# Mutating a minibinder against a bacterial Ig-like domain

The target is a bacterial Ig-like domain-containing protein from Pseudonocardiales bacterium.

Target sequence: MIQVPLPFGLGGFAISVANVSPTNAAGTVQFKDNGTNIDGPVRVFGGVAVGPFTTLRAGQHSVTAVFTPSDPTKFKSSTSNTVTFRF

Starting binder: MASEDSERAKVLELMVLIAFNRNGNGGISVEDIAEIIRKALRKAVREAIKEAKEDDEDAADAEEVEEYYEKEIEEVVKKAVEEIKKRMKG

A model of the two together, with the target as the first chain:
């Protein structure tokens, strides 16, 4: 987790990166903050998904990532660990 | 008792880069913030590739994935800079 100093009164921002294995699993990742979608799902490429820049209000946040495969007969959906932090 | 997990795709690791409030004049410019975010995103992508490629020892694939994500990193950084500038002005 990397901290970037910003003007006060803004709460915070988050940018998420997910690692999906195996690397050939095609699909999308939906990033969530406290169970709420952060924008839309993003494409997985080479086992990586990079989430959008998002603004977060002050308070506690629990961020997760949900992988949804393009072919659910080959791969199953899964949910990441939870990253918890407070602004 | 047949294994139900033969070809599961998993999110192995979630990394979150956060930025939050500090004193508004901490001696850092928006351009410095953009560089920090860009470097952090590159690092996070590289670490994610490394973790995902642990079973696949092909280093050339890692560079292809990094190059693919350079465009997304640029776009995310641009959006972050735009938002940070708005907030710093307000």
């Amino acid at each position: 987790m990397i901290q970037v100093p910003l003007p006060f009164g803004l709460g915070g921002f988050a940018i998420s990166v997910a690692n999906v294995s195996p690397t050939n699993a095609a699909g999308t990742v939906q990033f969530k903050d406290n169970g709420t979608n952060i924008d839309g799902p993003v494409r997985v490429f080479g086992g990586v998904a990079v989430g959008p820049f998002t603004t977060l209000r002050a308070g506690q946040h629990s961020v997760t990532a949900v992988f949804t495969p393009s072919d659910p007969t080959k791969f199953k959906s899964s949910t990441s660990n939870t990253v918890t932090f407070r602004f | 008792m047949a294994s139900e997990d033969s070809e599961r795709a998993k999110v192995l690791e979630l990394m979150v880069l956060i930025a939050f409030n500090r004193n508004g004049n901490g001696g850092i410019s928006v351009e410095d913030i953009a560089e920090i975010i860009r470097k952090a995103l590159r690092k996070a992508v590289r670490e994610a590739i490394k973790e995902a490629k642990e079973d696949d020892e092909d280093a050339a694939d890692a560079e292809e994935v990094e190059e693919y994500y350079e465009k997304e990193i640029e776009e995310v950084v641009k959006k972050a800079v735009e938002e940070i500038k708005k907030r710093m002005k307000g």

All structures and binding effects here come from computation, not from experiment.

1. The first mutant was E13Q+I18M+F20M+V65L. On the binder's strand, E13 paired backbones with target N19, and I18 lay against target M1, F85 and F87. Loop residue F20 touched target Q3 and F87, and helix residue V65 met target F45 and G46. The mutant was predicted to bind more tightly and became the parent. The new side chains kept much the same partners, so the contacts leave the gain unexplained.

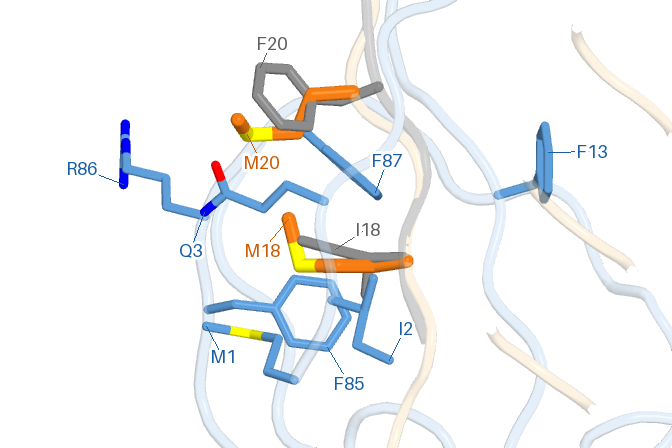
I18M and F20M near target M1, Q3, F85 and F87, with old side chains gray, new ones orange and the target blue. The close-ups each come from a single predicted structure, whose polar contacts are dashed; the discussion ignores those that don't recur across predictions.

2. L14N+E72I replaced a strand leucine nestled among target F31, V63, T64, S80 and V83, and a helix glutamate with no lasting contact. The pair was expected to hurt. The binder moved, and although I72 reached target V50, N14 held on to nothing. Giving up the leucine's largely hydrophobic pocket was the likely cost.

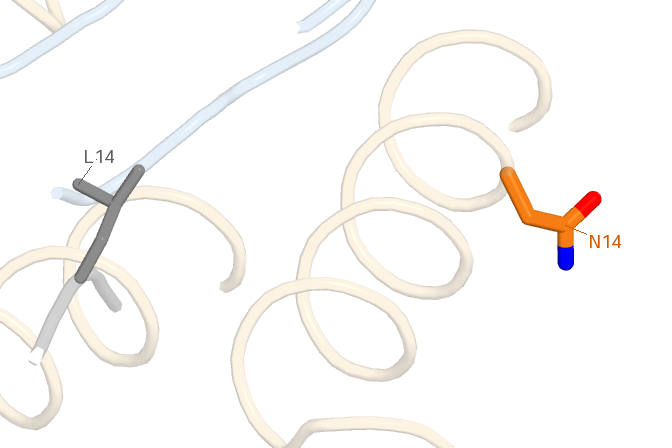
L14N, with the old binder overlaid on the new pose and no target residue near enough to draw.

3. L14T+L65A changed the same leucine and the one resting on target F45 and G46. This mutant ranked lower. The binder repositioned, with T14 taking over from M15 as backbone partner of target V17, while A65 lost touch. Both smaller side chains probably buried less nonpolar surface.

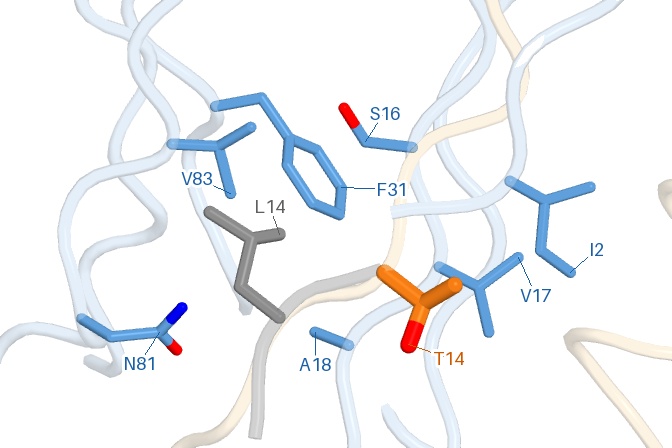
L14T among target S16, V17, F31 and V83.

4. In K10H+N21M+A40M+Y69L, the old K10 paired with target S21, N21 met target G9 and G11, and A40 touched target I2. Y69, on the second helix, lay across target F45, V48 and V50 and hydrogen-bonded to the backbone there. Predicted binding was weaker. In an altered pose, H10 paired with target V17, and both methionines were out of contact. L69 still touched F45 and V48, but leucine has no hydroxyl for those bonds, which may have contributed.

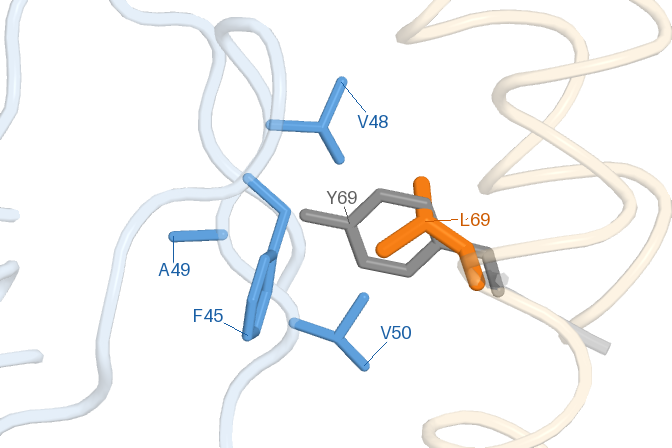
Y69L beside target F45, V48 and V50.

5. L12A+D56K+I84L altered L12, which paired with target N19 and touched S21; D56, which hydrogen-bonded to target T23; and I84, which grazed target L6 and F13. The ranking hardly moved, and the parent stayed. A12 kept the backbone bond, K56 let go, and L84 found target F53. The lost contacts may have been minor, or offset by the new one.

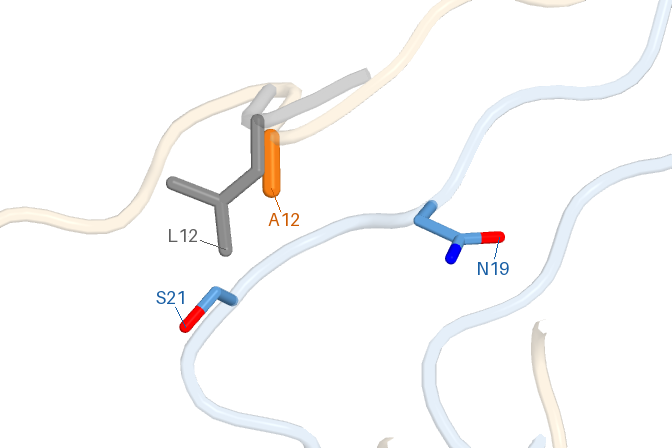
L12A next to target N19 and S21.

6. Next came K10R+M20Q+I33W+A80W. K10 paired with target S21, M20 touched target Q3 and F87 and paired with V4, I33 had no stable partner, and A80 faced target F53. The mutant was predicted to bind worse. W80 added target F13, but R10 and Q20 made only glancing contact. Both ends of the strand seem to have loosened.

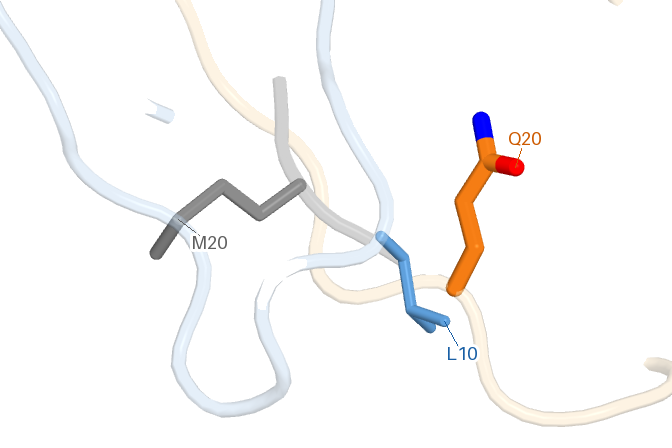
M20Q near target L10, with the old binder superimposed on the new pose.

7. I28V+A52F+D56N+I84V involved lightly engaged positions. I28 was free of the target, A52 skimmed target N19, T23 and G46, D56 bonded to target T23, and I84 brushed target L6 and F13. The mutant ranked far lower and could not be placed reliably on the target. A bulky F52 might have crowded the interface, but without a trustworthy structure that is a guess.

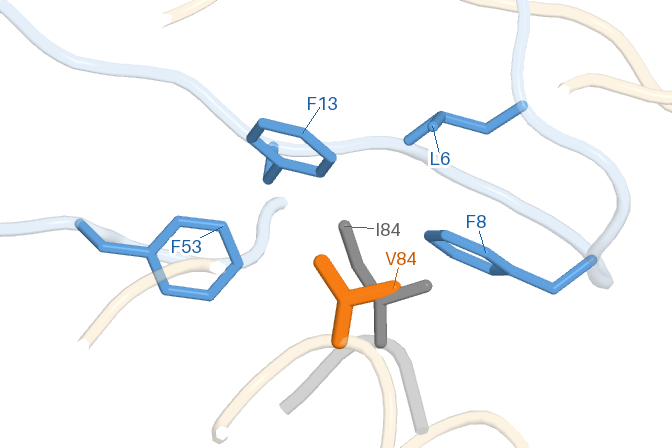
I84V near target L6, F8, F13 and F53, with the mutant overlaid on the earlier pose.

8. L12K+L14N+A19R lay entirely on the strand. L12 paired with target N19, L14 filled the pocket around target V63 and V83, and A19 touched target V4 and F13. This mutant was predicted to bind better and became the parent. K12 kept its pairing, but N14 replaced M15 opposite target V17, suggesting that part of the strand had slipped by a residue. R19 reached target M1, Q3 and F87 and hydrogen-bonded to the backbone of R86. L14N had also been in mutant 2, so its effect apparently depended on the accompanying mutations.

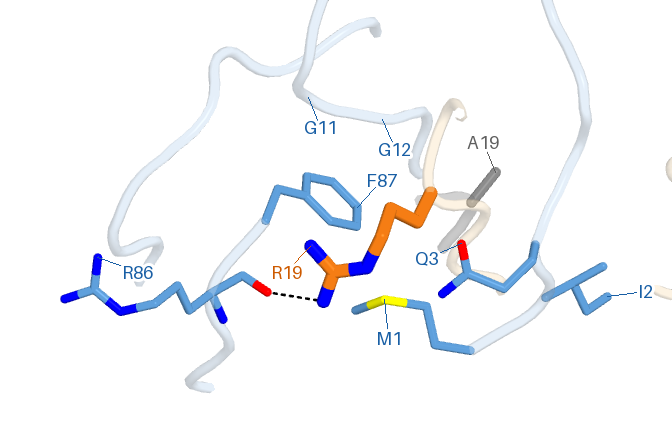
A19R with target M1, Q3, R86 and F87.

9. A40V+Y68D+E83F changed helix residues: A40 grazed target I2, Y68 leaned on target F45, and E83 touched target F53. Predicted binding was much weaker. F83 added target T55, but V40 and D68 were out of contact, and binder L17 lost its pairing with target I2. Trading an aromatic contact for a short acid, along with that fraying, may explain the drop.

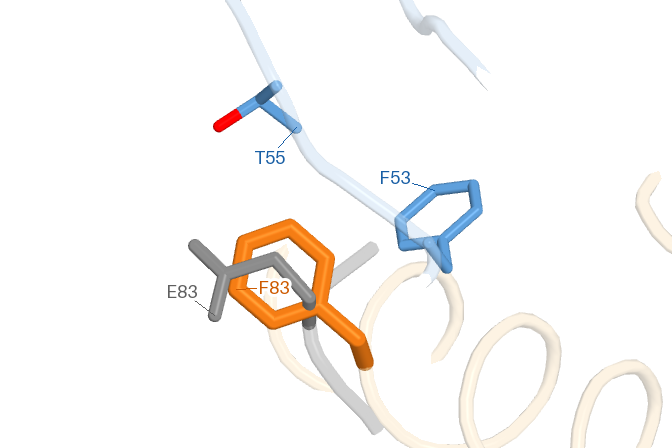
E83F beside target F53 and T55.

10. In E4K+M20P+V76T+R87A, the old E4 had no partner, while M20 lay along the target from L6 to F13 and paired with G11. V76 touched target I15, and R87 met target F8 and T55. The mutant ranked about level with the parent, which was kept. P20, lacking a backbone NH, lost the pairing but still touched L6 and F13. K4 and A87 made no contact, and T76 added target F53. Gains and losses may have cancelled.

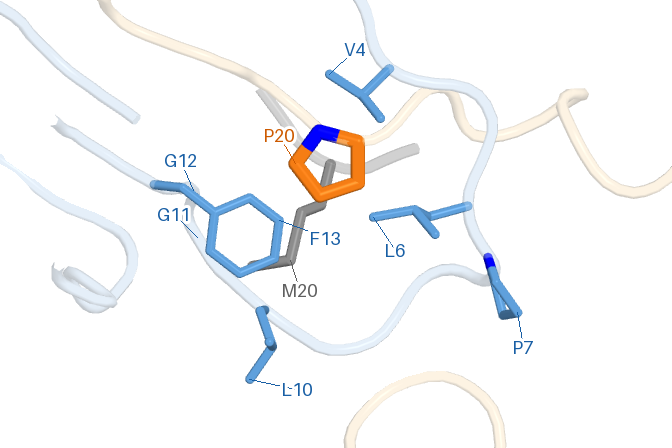
M20P near target L6, G11 and F13.

11. A9P+D55E changed an alanine just before the strand, which touched target F67 and bonded through its backbone to S78, and a helix aspartate with no regular contact. The pair was expected to help and was carried forward. P9 kept those contacts and added target A25 and F75, whereas E55 only brushed target S21. Proline's rigid, nonpolar ring plausibly suits this aromatic patch, though it was not tested alone.

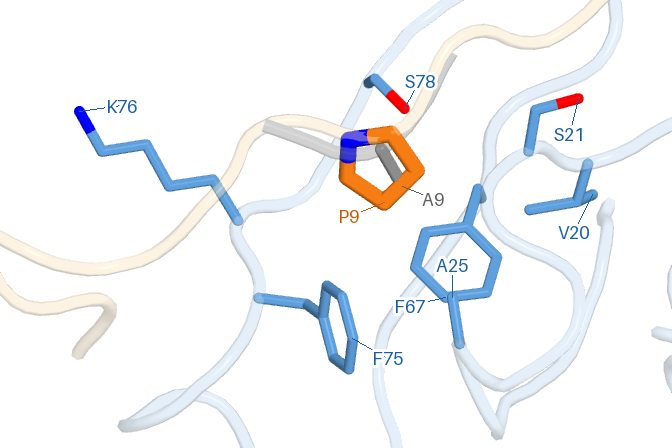
A9P among target A25, F67, F75 and S78.

12. V16A+L17I+E51A+V76I followed. V16 paired with target I15, L17 sat among target M1, A14, F85 and F87, E51 skimmed target N19, and V76 touched target I15 and F53. The mutant was predicted to bind more weakly. The strand pairing at 16 and 17 survived, but I17 lost A14 and I76 traded I15 for V50. Small mismatches in shape may have added up.

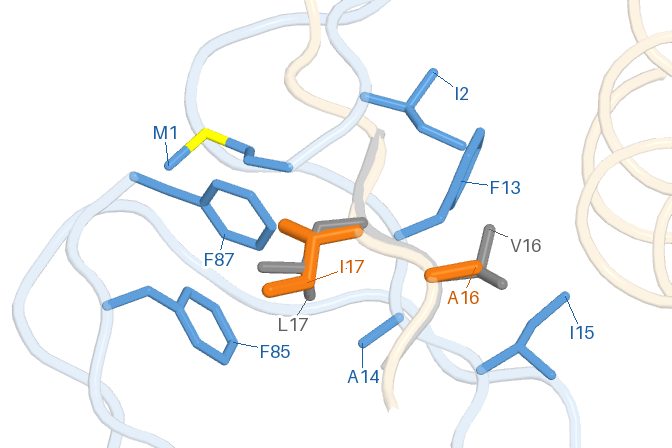
L17I and V16A near target M1, A14, I15, F85 and F87.

13. R19G+A40L+Y69H replaced the arginine holding target R86 and F87, the alanine against target I2, and the tyrosine bonded to the backbone of target F45 and V48. The set was expected to hurt. G19 made only faint contacts, L40 still touched I2, and H69 kept the bond to F45 but not V48. The lost hydrogen bonds are a likely reason.

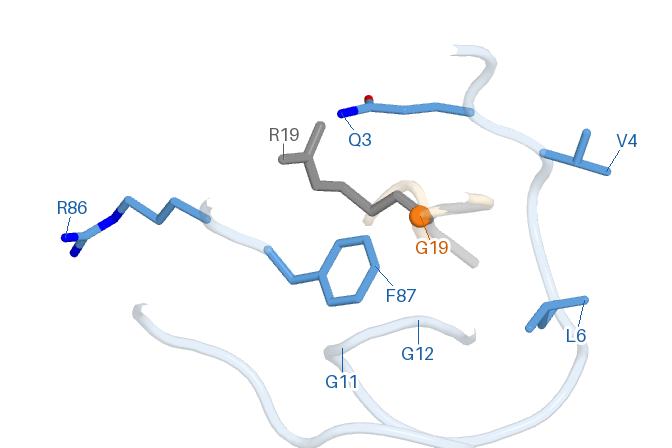
G19 from R19G, near target V4, G11, R86 and F87.

14. In A2V+R8H+R19Y+E55R, the old A2 touched target K76, and R8 lay against target K76 and S78 while bonding to the backbone of S77. R19 held target R86 and F87, and E55 grazed target S21. This mutant ranked far lower. H8 and Y19 still touched K76 and F87, respectively, but lost their hydrogen bonds, and V2 came away. Binder S6 and E7 also shed contacts, so the N-terminal loop probably peeled back.

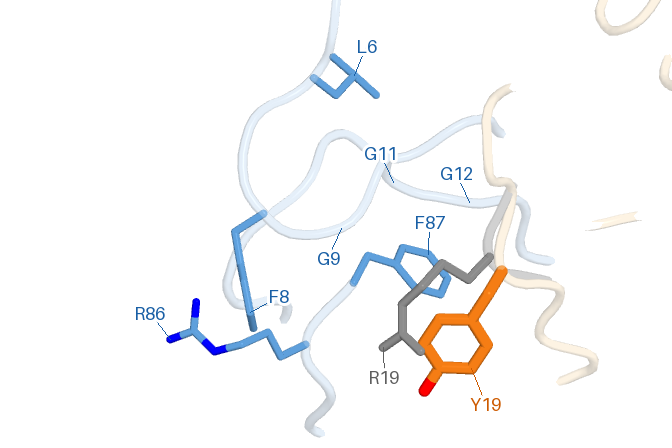
R19Y beside target R86 and F87.

15. L17R+E51R+Y68R put arginine in place of the leucine beside target F85 and F87, the glutamate near target N19, and the tyrosine on target F45. It was predicted to bind worse. R51 and R68 kept similar contacts, but R17 lost target M1 and the pairing with I2. A charge is probably a poor match for that hydrophobic site.

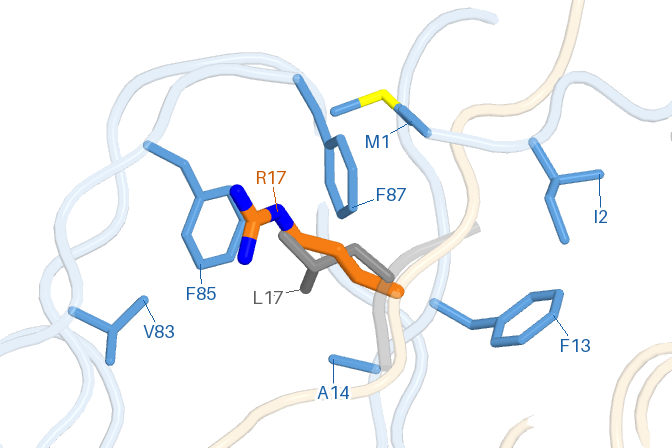
L17R among target M1, I2, F85 and F87.

16. M15K+V16L+I37T+I84L changed M15, which spanned target S16, V63, V83 and F85, and V16, which paired with target I15. On the helices, I37 brushed target I15 and F53, and I84 touched target F13 and F53. The mutant ranked lower. L16 stayed paired and T37 remained marginal, while L84 lost F13 and K15 retained only V83. Lysine likely covered the nonpolar patch less well than methionine.

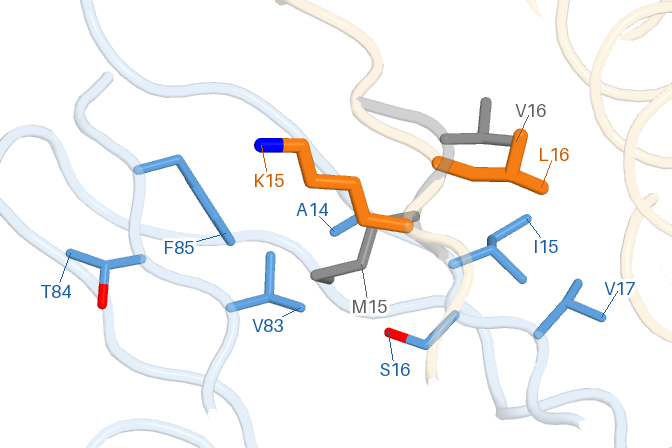
M15K and V16L near target I15, S16, V83 and F85.

17. P9N+R22I+I49Q replaced the proline against target A25, F67 and F75, an unengaged loop arginine, and a helix isoleucine skimming target V48. Predicted binding fell sharply. N9 kept F67 and bonded to the backbone of target K76, but lost A25, F75 and S78, and binder E7 and R8 gave up hydrogen bonds. I22 and Q49 made little contact. The proline may have been holding this loop in shape.

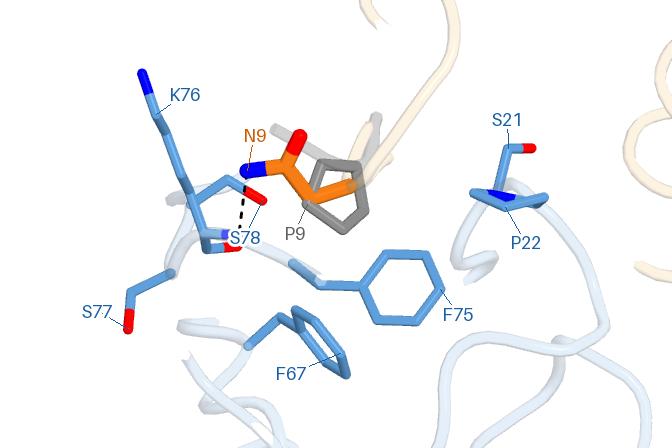
P9N near target F67, F75, K76 and S78.

18. E4N+D5A removed acids near the binder's N-terminus, where E4 grazed target K76 and D5 had no partner. Predicted binding was essentially unchanged, and the parent stayed. Neither new residue settled on the target, suggesting that these side chains matter little.

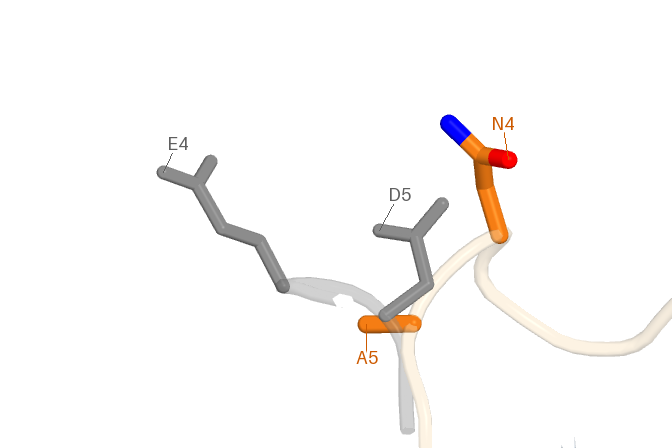
E4N and D5A, with the old binder overlaid on the new pose and no target residue close enough to show.

19. In K10R+L17Q+A44G+Y69H, the old K10 paired with target S21, L17 sat beside target A14, F85 and F87, A44 touched target V17, and Y69 bonded to target F45 and V48. The mutant was predicted to bind more weakly. R10 stayed paired, but Q17 lost A14, G44 hardly reached V17, and H69 again lacked the bond to V48. A polar side chain at 17 and a helix-loosening glycine could both have contributed.

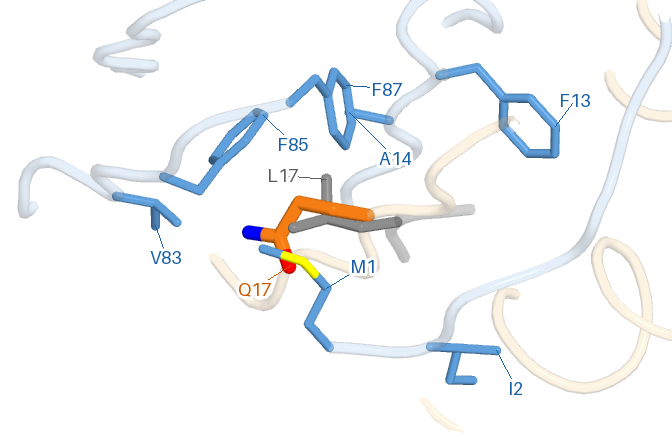
L17Q among target M1, A14, F85 and F87.

The best design was mutant 11, which ranked far higher than the start and had a confidently predicted interface. It carried A9P+L12K+E13Q+L14N+I18M+A19R+F20M+D55E+V65L.

Final binder: MASEDSERPKVKQNMVLMRMNRNGNGGISVEDIAEIIRKALRKAVREAIKEAKEEDEDAADAEELEEYYEKEIEEVVKKAVEEIKKRMKG

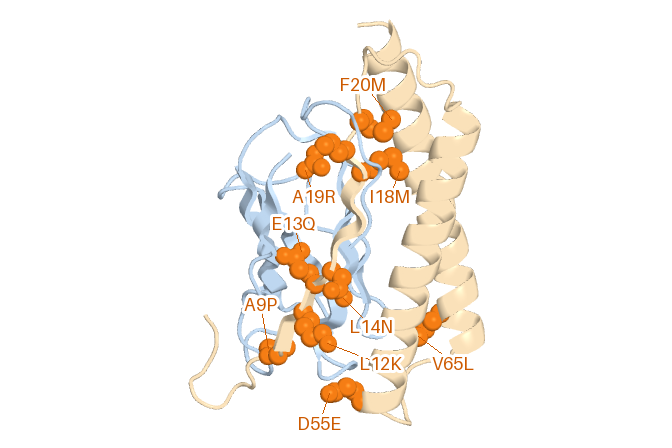
The final complex, with the target pale blue, the binder pale orange and side chains that differ from the start as orange spheres.

The predictions favor a binder strand that pairs along the target from F13 to S21, and with target I2. Binder Q13 occupies the region L14 once filled, hydrogen-bonding to target S16, V63, S80 and N81. Positions 15 and 17 suit hydrophobic side chains, here methionine and leucine, against target V63, V83, F85 and F87. At the strand's ends, the models prefer proline at 9, against target F67 and F75, and arginines at 8 and 19 that reach the target's backbone. On the helices, they favor L65, Y68 and Y69 over the target's F45 to V50 stretch, with Y69 supplying hydrogen bonds.

Since mutations came in groups, these preferences are inferences. The predictions argue against charge at binder 15, charged or polar residues at 17, replacing P9, R19 or Y69, and changes that loosen the strand pairing.